Researcher: A lone tryptophan, the second-to-last residue of the chain, marks this largely hydrophobic site on a 3-oxoacyl-[acyl-carrier-protein] reductase.

The target sequence is: MTSRGVALVTGAARGIGRTIARRLADDGYDIAINDPKSSLSELDNVTKEIGSKGRNVVRITADITEEVQVKEMIPFVVEKLGGLDVMVANAGICPLSPLVETSSELLDNAMAVNVRGTMLCYKYAAKQMIAQGRGGRIVGASSVAGKRPFLLGSAYVASKFAVRGLTQVAAMELGKHGITVNAYAPGFIKTEMLEDVERSMNMEPGAFVEASISTLAIPRLGETEDIAELVSFLVSKKAGYITGQTFSSDGGWL

The starting nanobody, numbered sequentially rather than by an antibody scheme, is: EVQLVESGGGLVQPGGSLRLSCAASGFPPPILVIIGWVRRAPGKGEELVARIIPRGGSTSYADSVKGRFTISADISKNTAYLQMNSLRVEDTAVYYCARWDIVPPEPPTVSGYWGQGTLVTVSS

Modelled complex:
């Protein structure tokens, strides 16, 4: 079975990261998937799913905010899968609080996960790709919040704007090595918990969806597959002249 | 800080009308909001009688009040209204204004807020 290369996806136990990992496996990559130890059971389920497709897959529990753990993750992927060609730094958190009630701890946590974690993934993936000498693809996770502020989002917005800046600088420095660095910026993505929220608030099914899509040019919630399609293209050989960009996938949110 | 203040309750005879108001203050301007009226009759649970999505004007009503109650919103006054016509004894309840702020992006977060309630009594 011919391999397209090796892809590492962080935050892969659920949501967008899980769907990206599944899509890259379908594209023919051998897959390394990462999430913190607290998500081990979900990560194991994704491992089994990808393995059933006939791809080589490994799982790694590592905290991307801890530099030593990110540094050690890359050689492990190389040992088990033979290299690293694609890095998808997807892990992130979305803490919300009014500005005047936002603790320094809440801000620090958003910056540690969304910014430091992304930077460490960029850094150590790039070091490996340079050593391999065959180029690579790096994709980070911004958000529509990395382009447009919203209320309650001071820590989150700051962190996702920072990912755009990191993406631009990494692209400028790594292009000479045949490495592209881009990010995706999701809008309103359908989640598994939305029905539970509606029920807990005594709201009829679909009311929160209806309210959410009222601001979109494409009147539906995004799916995690919408993001995975974009990532699949960005990491392909055909995307080799695209770098330093953050692409909105948001239904035309206005 | 944030407040929802109901007004317009009172005593009315069967067949009469009342108009409830809910004035919101102190809220950060959310991107998305749903506003509704929930009532609680003595010894009964909560019933969502009406809600509106002010952006676009979409409304929904409980079967028990369809055709008799109308919800509306005036965005410029940050106020929602419940026009209650053809009132019946069984409409007697405390009516609470409720507001749900939907904060994007993924996953969306919903914050719920409630007023103190206003009593509506329908009796002869």
């Amino acid at each position: 079975m011919t391999s397209r290369g090796v892809a590492l996806v962080t935050g892969a136990a659920r949501g967008i990261g899980r769907t990206i990992a599944r899509r890259l496996a379908d594209d023919g990559y051998d897959i390394a998937i990462n999430d913190p130890k607290s998500s081990l059971s979900e990560l194991d389920n994704v491992t089994k799913e990808i393995g059933s497709k006939g791809r080589n897959v490994v799982r790694i529990t590592a905290d991307i905010t801890e530099e030593v753990q990110v540094k050690e993750m890359i050689p492990f992927v190389v040992e088990k899968l033979g290299g690293l060609d694609v890095m998808v730094a997807n892990a992130g958190i979305c803490p919300l609080s009014p500005l005047v009630e936002t603790s320094s701890e809440l801000l620090d946590n958003a910056m540690a996960v969304n910014v430091r974690g992304t930077m460490l993934c960029y850094k150590y993936a790039a070091k490996q790709m340079i050593a391999q000498g065959r180029g690579g693809r790096i994709v980070g996770a911004s958000s529509v919040a990395g382009k447009r502020p919203f209320l309650l989002g001071s820590a989150y917005v700051a962190s996702k704007f920072a990912v755009r800046g990191l993406t631009q600088v990494a692209a400028m420095e790594l292009g000479k090595h045949g490495i592209t660095v881009n990010a995706y910026a999701p809008g309103f993505i359908k989640t598994e918990m939305l029905e539970d929220v509606e029920r807990s608030m005594n709201m009829e099914p679909g009311a929160f969806v209806e309210a959410s899509i009222s601001t979109l040019a494409i009147p539906r919630l995004g799916e995690t597959e919408d993001i995975a399609e974009l990532v699949s293209f960005l990491v392909s050989k055909k995307a080799g002249y695209i770098t330093g960009q953050t692409f909105s996938s948001d239904g035309g949110w206005l | 800080e944030v407040q929802l203040v109901e007004s317009g309750g009172g005593l009315v005879q069967p067949g009469g009308s009342l108009r409830l108001s809910c004035a919101a203050s102190g809220f950060p301007p959310p991107i998305l909001v749903i506003i509704g009226w929930v009532r609680r009759a003595p010894g009964k649970g909560e019933e969502l009688v009406a809600r509106i999505i002010p952006r676009g004007g979409s409304t929904s009503y409980a079967d028990s009040v369809k055709g008799r109650f109308t919800i509306s919103a005036d965005i410029s006054k940050n106020t929602a209204y419940l026009q209650m016509n053809s009132l019946r004894v069984e409409d007697t309840a405390v009516y609470y204004c409720a507001r749900w702020d939907i904060v994007p992006p993924e996953p969306p977060t919903v914050s719920g807020y409630w007023g103190q309630g206003t009593l509506v009594t329908v009796s002869s």

Modeller: All structures and binding outcomes here are computed, and would need experiments to confirm them. Each trial mutates the best binder so far, the parent.

Researcher: What is the expected binding outcome of L32A?

Modeller: Probably much improved binding. In CDR1, L32 lies against the target's F188, A211, S212 and T215, while alanine reaches only F188. In CDR3, E106 loses its hydrogen bond to target Y156 and meets target I16, and P107 picks up target M193. The contacts alone don't explain the gain, though leucine may crowd this spot. L32A is carried forward.

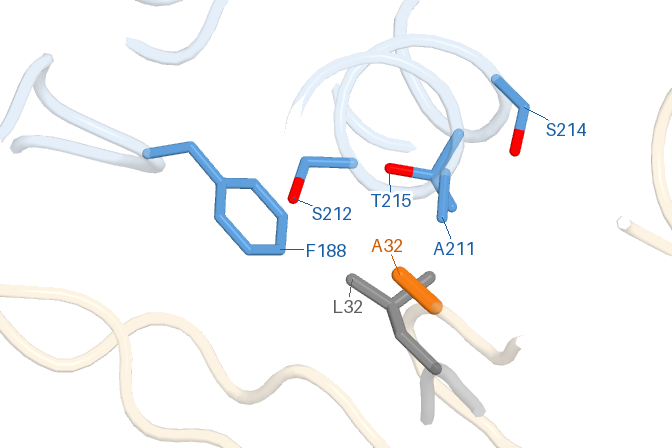
L32A beside target F188, A211, S212 and T215, with the old side chain gray, the new one orange and target residues blue. These views use one predicted model apiece and draw its polar contacts as dashes; a bond that most other predictions lack is treated as absent in the text.

Researcher: Might the variant with I53E, P104L, T109V and S111R be expected to bind more poorly?

Modeller: Yes, far poorer binding is expected, and no reliable pose emerges. In the parent, CDR2's I53 rests on target E210 and A211, and CDR3's P104 sits among target V144, F150, F188 and W253. Binder T109 meets target L96, and S111 grazes target L152. A glutamate beside E210 could be repelled, but no mutation can be singled out. The parent stays.

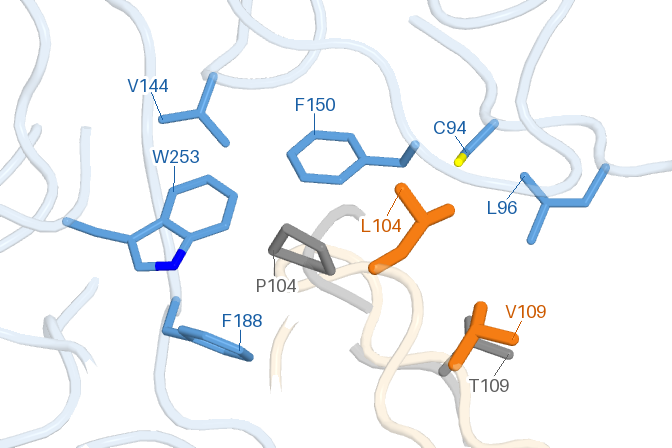
P104L and T109V with target L96, V144, F150, F188 and W253.

Researcher: Should E106D with P108A be considered a gain-of-binding variant?

Modeller: Yes, it is predicted to gain binding. In CDR3, the shorter acid at 106 leaves target I16 and I189 for T191, while residue 108 keeps target L194 and trades T191 for V197. Binder P105 adds a backbone-to-backbone hydrogen bond with target I189, and P107 moves from target M193 to F208 and V209. The loop seems to settle differently, and both mutations enter the parent.

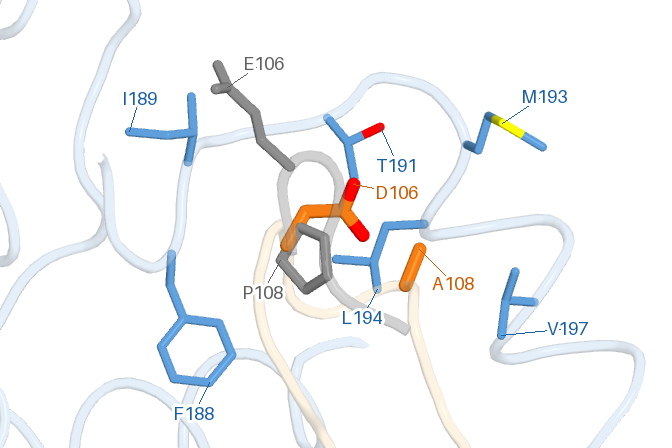
P108A and E106D near target T191, L194 and V197, with the old binder laid onto the new pose.

Researcher: Does combining R55G, I102L, P104D and S111I compromise recognition of the target?

Modeller: Yes, predicted recognition is severely compromised. The pose shifts, and glycine at CDR2 position 55 gives up target S214 and T215. In CDR3, residue 102 keeps target F188 but loses F208, and I111 settles against target L152. Binder D104 meets target C94 and F150, abandoning V144, F188 and W253. Lost packing and a charge in nonpolar surroundings may both contribute. None is kept.

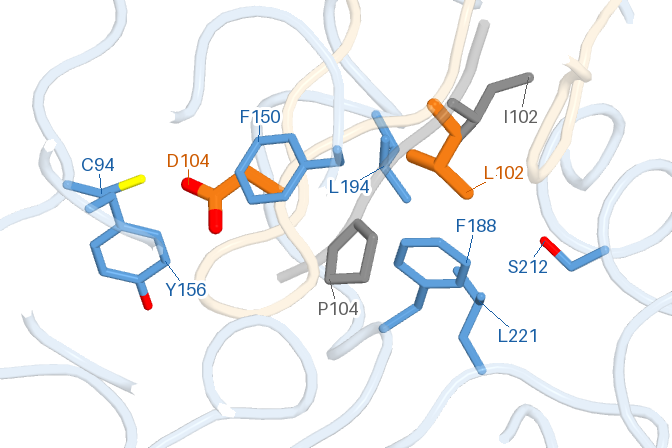
P104D and I102L with target C94, F150, Y156 and F188.

Researcher: After P28A, W100V, P105I and D106W, does the binder attach better than before?

Modeller: No, it is predicted to attach far less well. CDR1 residue 28 still touches target L151, but valine at CDR3 position 100 holds only target F208, where the broad tryptophan ring also covers M201 and M203. Binder I105 gains nonpolar contacts but loses the backbone hydrogen bond to target I189, and W106 moves from target T191 to I189. The new bulk apparently doesn't repay those losses, so the parent stands.

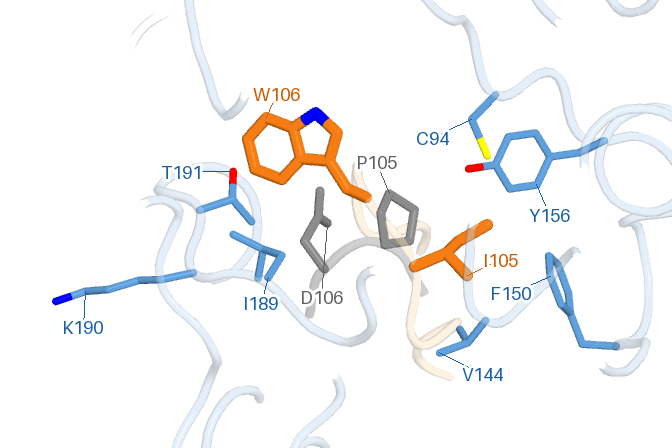
P105I and D106W with target C94, F150, Y156, I189 and T191.

Researcher: What binding outcome is expected from D106E alone?

Modeller: Probably diminished binding. The longer acid leaves target T191 for I16, and binder P107 loses target V209. The charge is unchanged, so aspartate's shorter reach seems to suit this arrangement of the loop. The parent keeps D106.

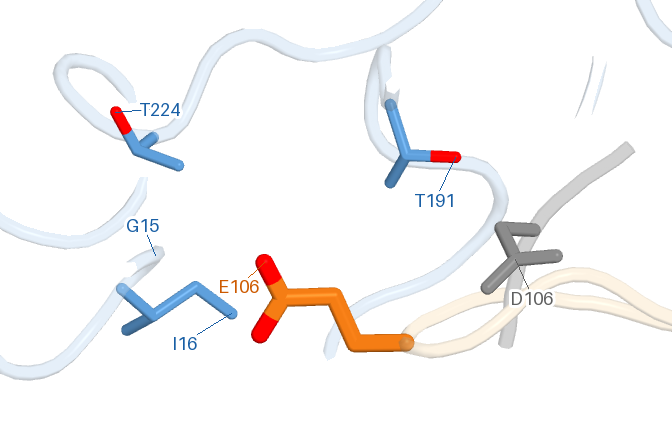
D106E near target I16 and T191, with the old binder laid onto the new pose.

Researcher: Might P104S, D106E, A108P and S111L together be expected to weaken binding?

Modeller: No, the prediction is better binding. The pose shifts, leaving binder S104 only brushing target L96, F188 and F208, while P105 takes over the target's aromatic cluster of F150, F188 and W253. Binder E106 exchanges target T191 for C94 and a hydrogen bond to Y156. Binder P108 covers target M193, V197 and F208, where alanine meets L194 and V197, and L111 has no stable partner. The preferred acid at 106 may therefore depend on the pose. All four are carried forward, with no way to divide the credit.

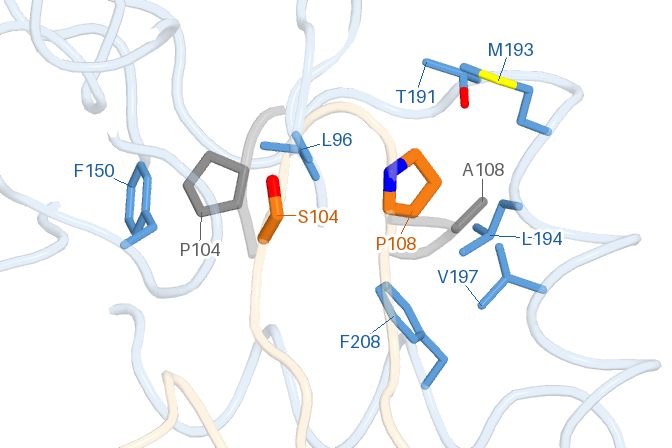
A108P and P104S with target L96, F150, M193, V197 and F208.

Researcher: Should P28T, I31V, V103I and P107V together count as a gain-of-binding variant?

Modeller: No, it is predicted to lose binding. In CDR1, residue 28 stays on target L151, while the smaller V31 keeps target F188 and W253 but drops F150. In CDR3, I103 adds target L152, and V107 leaves target L96 and M193 for C94. Some packing on target M201 and M203 also goes. New hydrogen bonds to target S143 and the M201 backbone seem insufficient compensation, and the parent is retained.

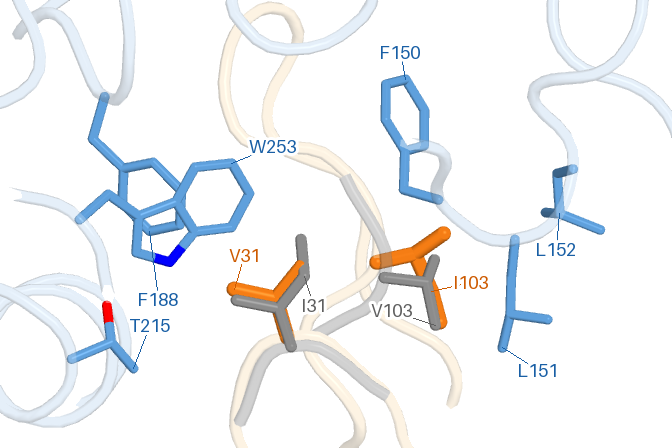
I31V and V103I with target F150, L151, L152, F188 and W253.

Researcher: Does P29Y with P108F compromise recognition?

Modeller: Yes, modelled recognition is compromised. CDR1 residue 29 only skims target L151 either way. Binder F108 keeps target V197 and F208, loses M193 and adds F188 and L194. The extra contacts don't explain the decline, though proline's restraint on the backbone may matter. Neither mutation is kept.

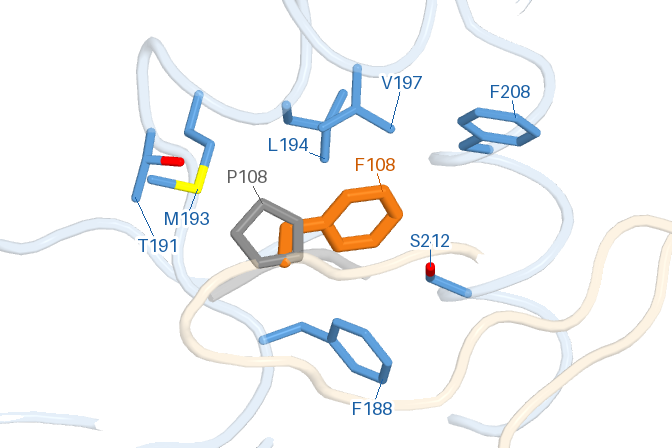
P108F among target F188, M193, L194, V197 and F208.

Researcher: With I53M, S104D, P105A and P108R, does the binder attach better?

Modeller: No, it is expected to attach far less well. No trustworthy pose is found, so only the parent's contacts offer clues. There, binder I53 meets target E210 and A211, P105 covers the aromatic cluster, and S104 and P108 lie by hydrophobic residues such as target F208. Trimming one proline and adding two charges plausibly suits that surface poorly. The parent is unchanged.

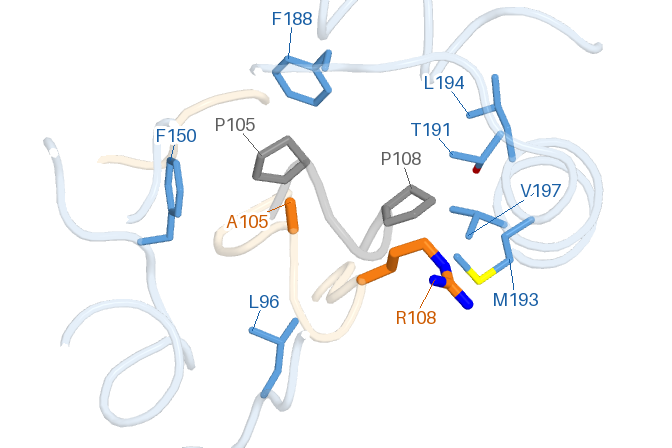
P108R and P105A near target F150, F188, M193 and V197, with the variant laid onto the parent's pose.

Researcher: What is the expected outcome of R55E with P107Y?

Modeller: Probably diminished binding. Binder R55 lies along target S214 and T215, which the shorter glutamate hardly reaches. Binder Y107 leaves target L96 and M193 for C94, as valine does. Either loss could be responsible, and neither mutation goes forward.

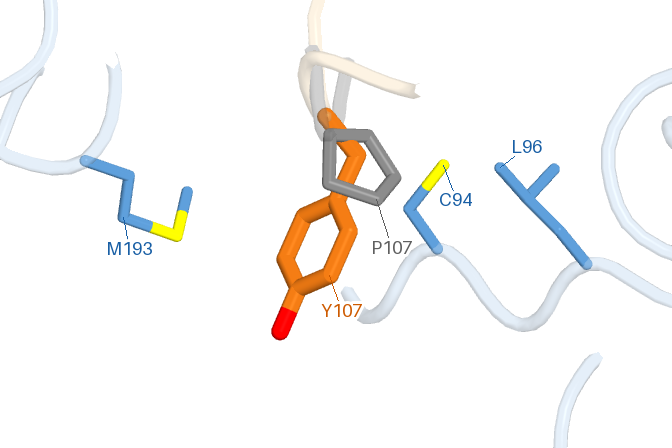
P107Y with target C94, L96 and M193.

Researcher: Might the I34W variant be expected to bind more poorly?

Modeller: Yes, much poorer binding is expected. CDR1's I34 fits against target M203, A207 and A211, whereas the tryptophan variant has no dependable pose. Those two helical alanines let the binder approach closely, probably leaving too little room for an indole ring. I34 stays.

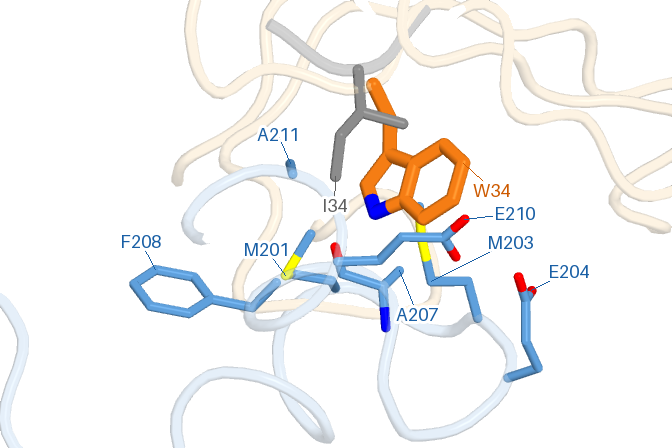
I34W near target M203, A207, F208 and A211, with the variant laid onto the parent's pose.

Researcher: Should I31V alone be considered a gain-of-binding variant?

Modeller: No, it loses predicted binding. Valine touches the same target residues as isoleucine, F150, F188 and W253, so no lost partner explains the result. With one carbon fewer, it may fill the space between the rings less snugly. The parent keeps I31.

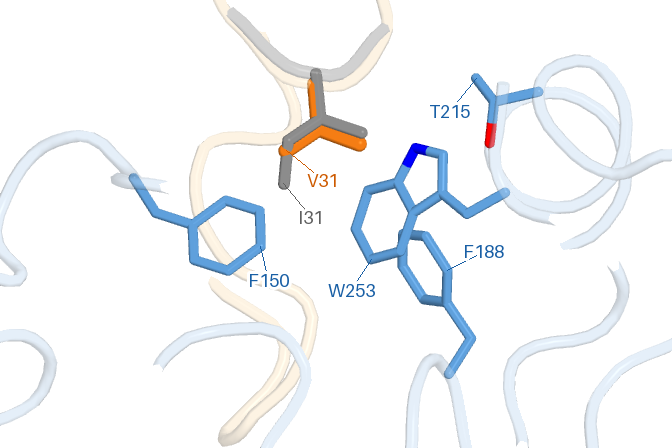
I31V with target F150, F188, T215 and W253.

Researcher: Does I31L with I34L compromise recognition?

Modeller: Yes, recognition is predicted to suffer. Binder L31 retains the aromatic cluster, while L34 trades target M203 for F208. Binder I102 loses target A211, and P108 slips from target V197 and F208 to L194. Leucine matches isoleucine in size, so branching probably matters at one or both positions. The parent stands.

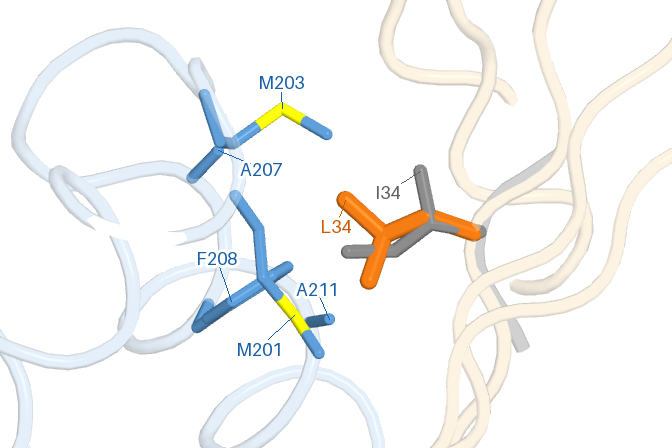
I34L with target M203, A207, F208 and A211.

Researcher: Which design comes out best overall?

Modeller: The one from the seventh trial, predicted to bind far better than the start, with a confidently modelled interface. Its net mutations are L32A, P104S and S111L, since positions 106 and 108 return to their starting residues.

Its sequence is: EVQLVESGGGLVQPGGSLRLSCAASGFPPPIAVIIGWVRRAPGKGEELVARIIPRGGSTSYADSVKGRFTISADISKNTAYLQMNSLRVEDTAVYYCARWDIVSPEPPTVLGYWGQGTLVTVSS

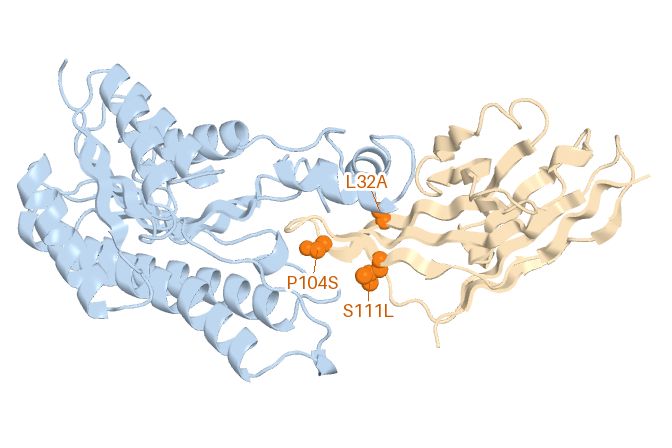
The final complex, with the target pale blue, the binder pale orange and side chains that differ from the start as orange spheres.

Researcher: What does this target want from a binder?

Modeller: The predictions favor closely fitted nonpolar side chains. In CDR1, that means isoleucine at 31 against target F150, F188 and W253, a small alanine at 32, and isoleucine at 34 against target A207 and A211. Single mutations support each of these choices.

In CDR3, the favored design places W100 on target M201 and M203, I102 on target F188 and F208, and prolines at 105, 107 and 108 across the aromatic cluster and target M193, though that evidence comes from combined mutations. Position 106 suits an acid, with glutamate reaching target Y156 in the final pose. In CDR2, I53 and R55 lie along the target helix, while the untested R51 forms salt bridges with target E204 and E210.

The predictions disfavor leucine at 32, tryptophan at 34 and valine at 31. Less certainly, they argue against charges at 104 or 108, acids at 53 or 55, and replacing P105 or P107. Throughout, they appear to reward fit more than added contacts.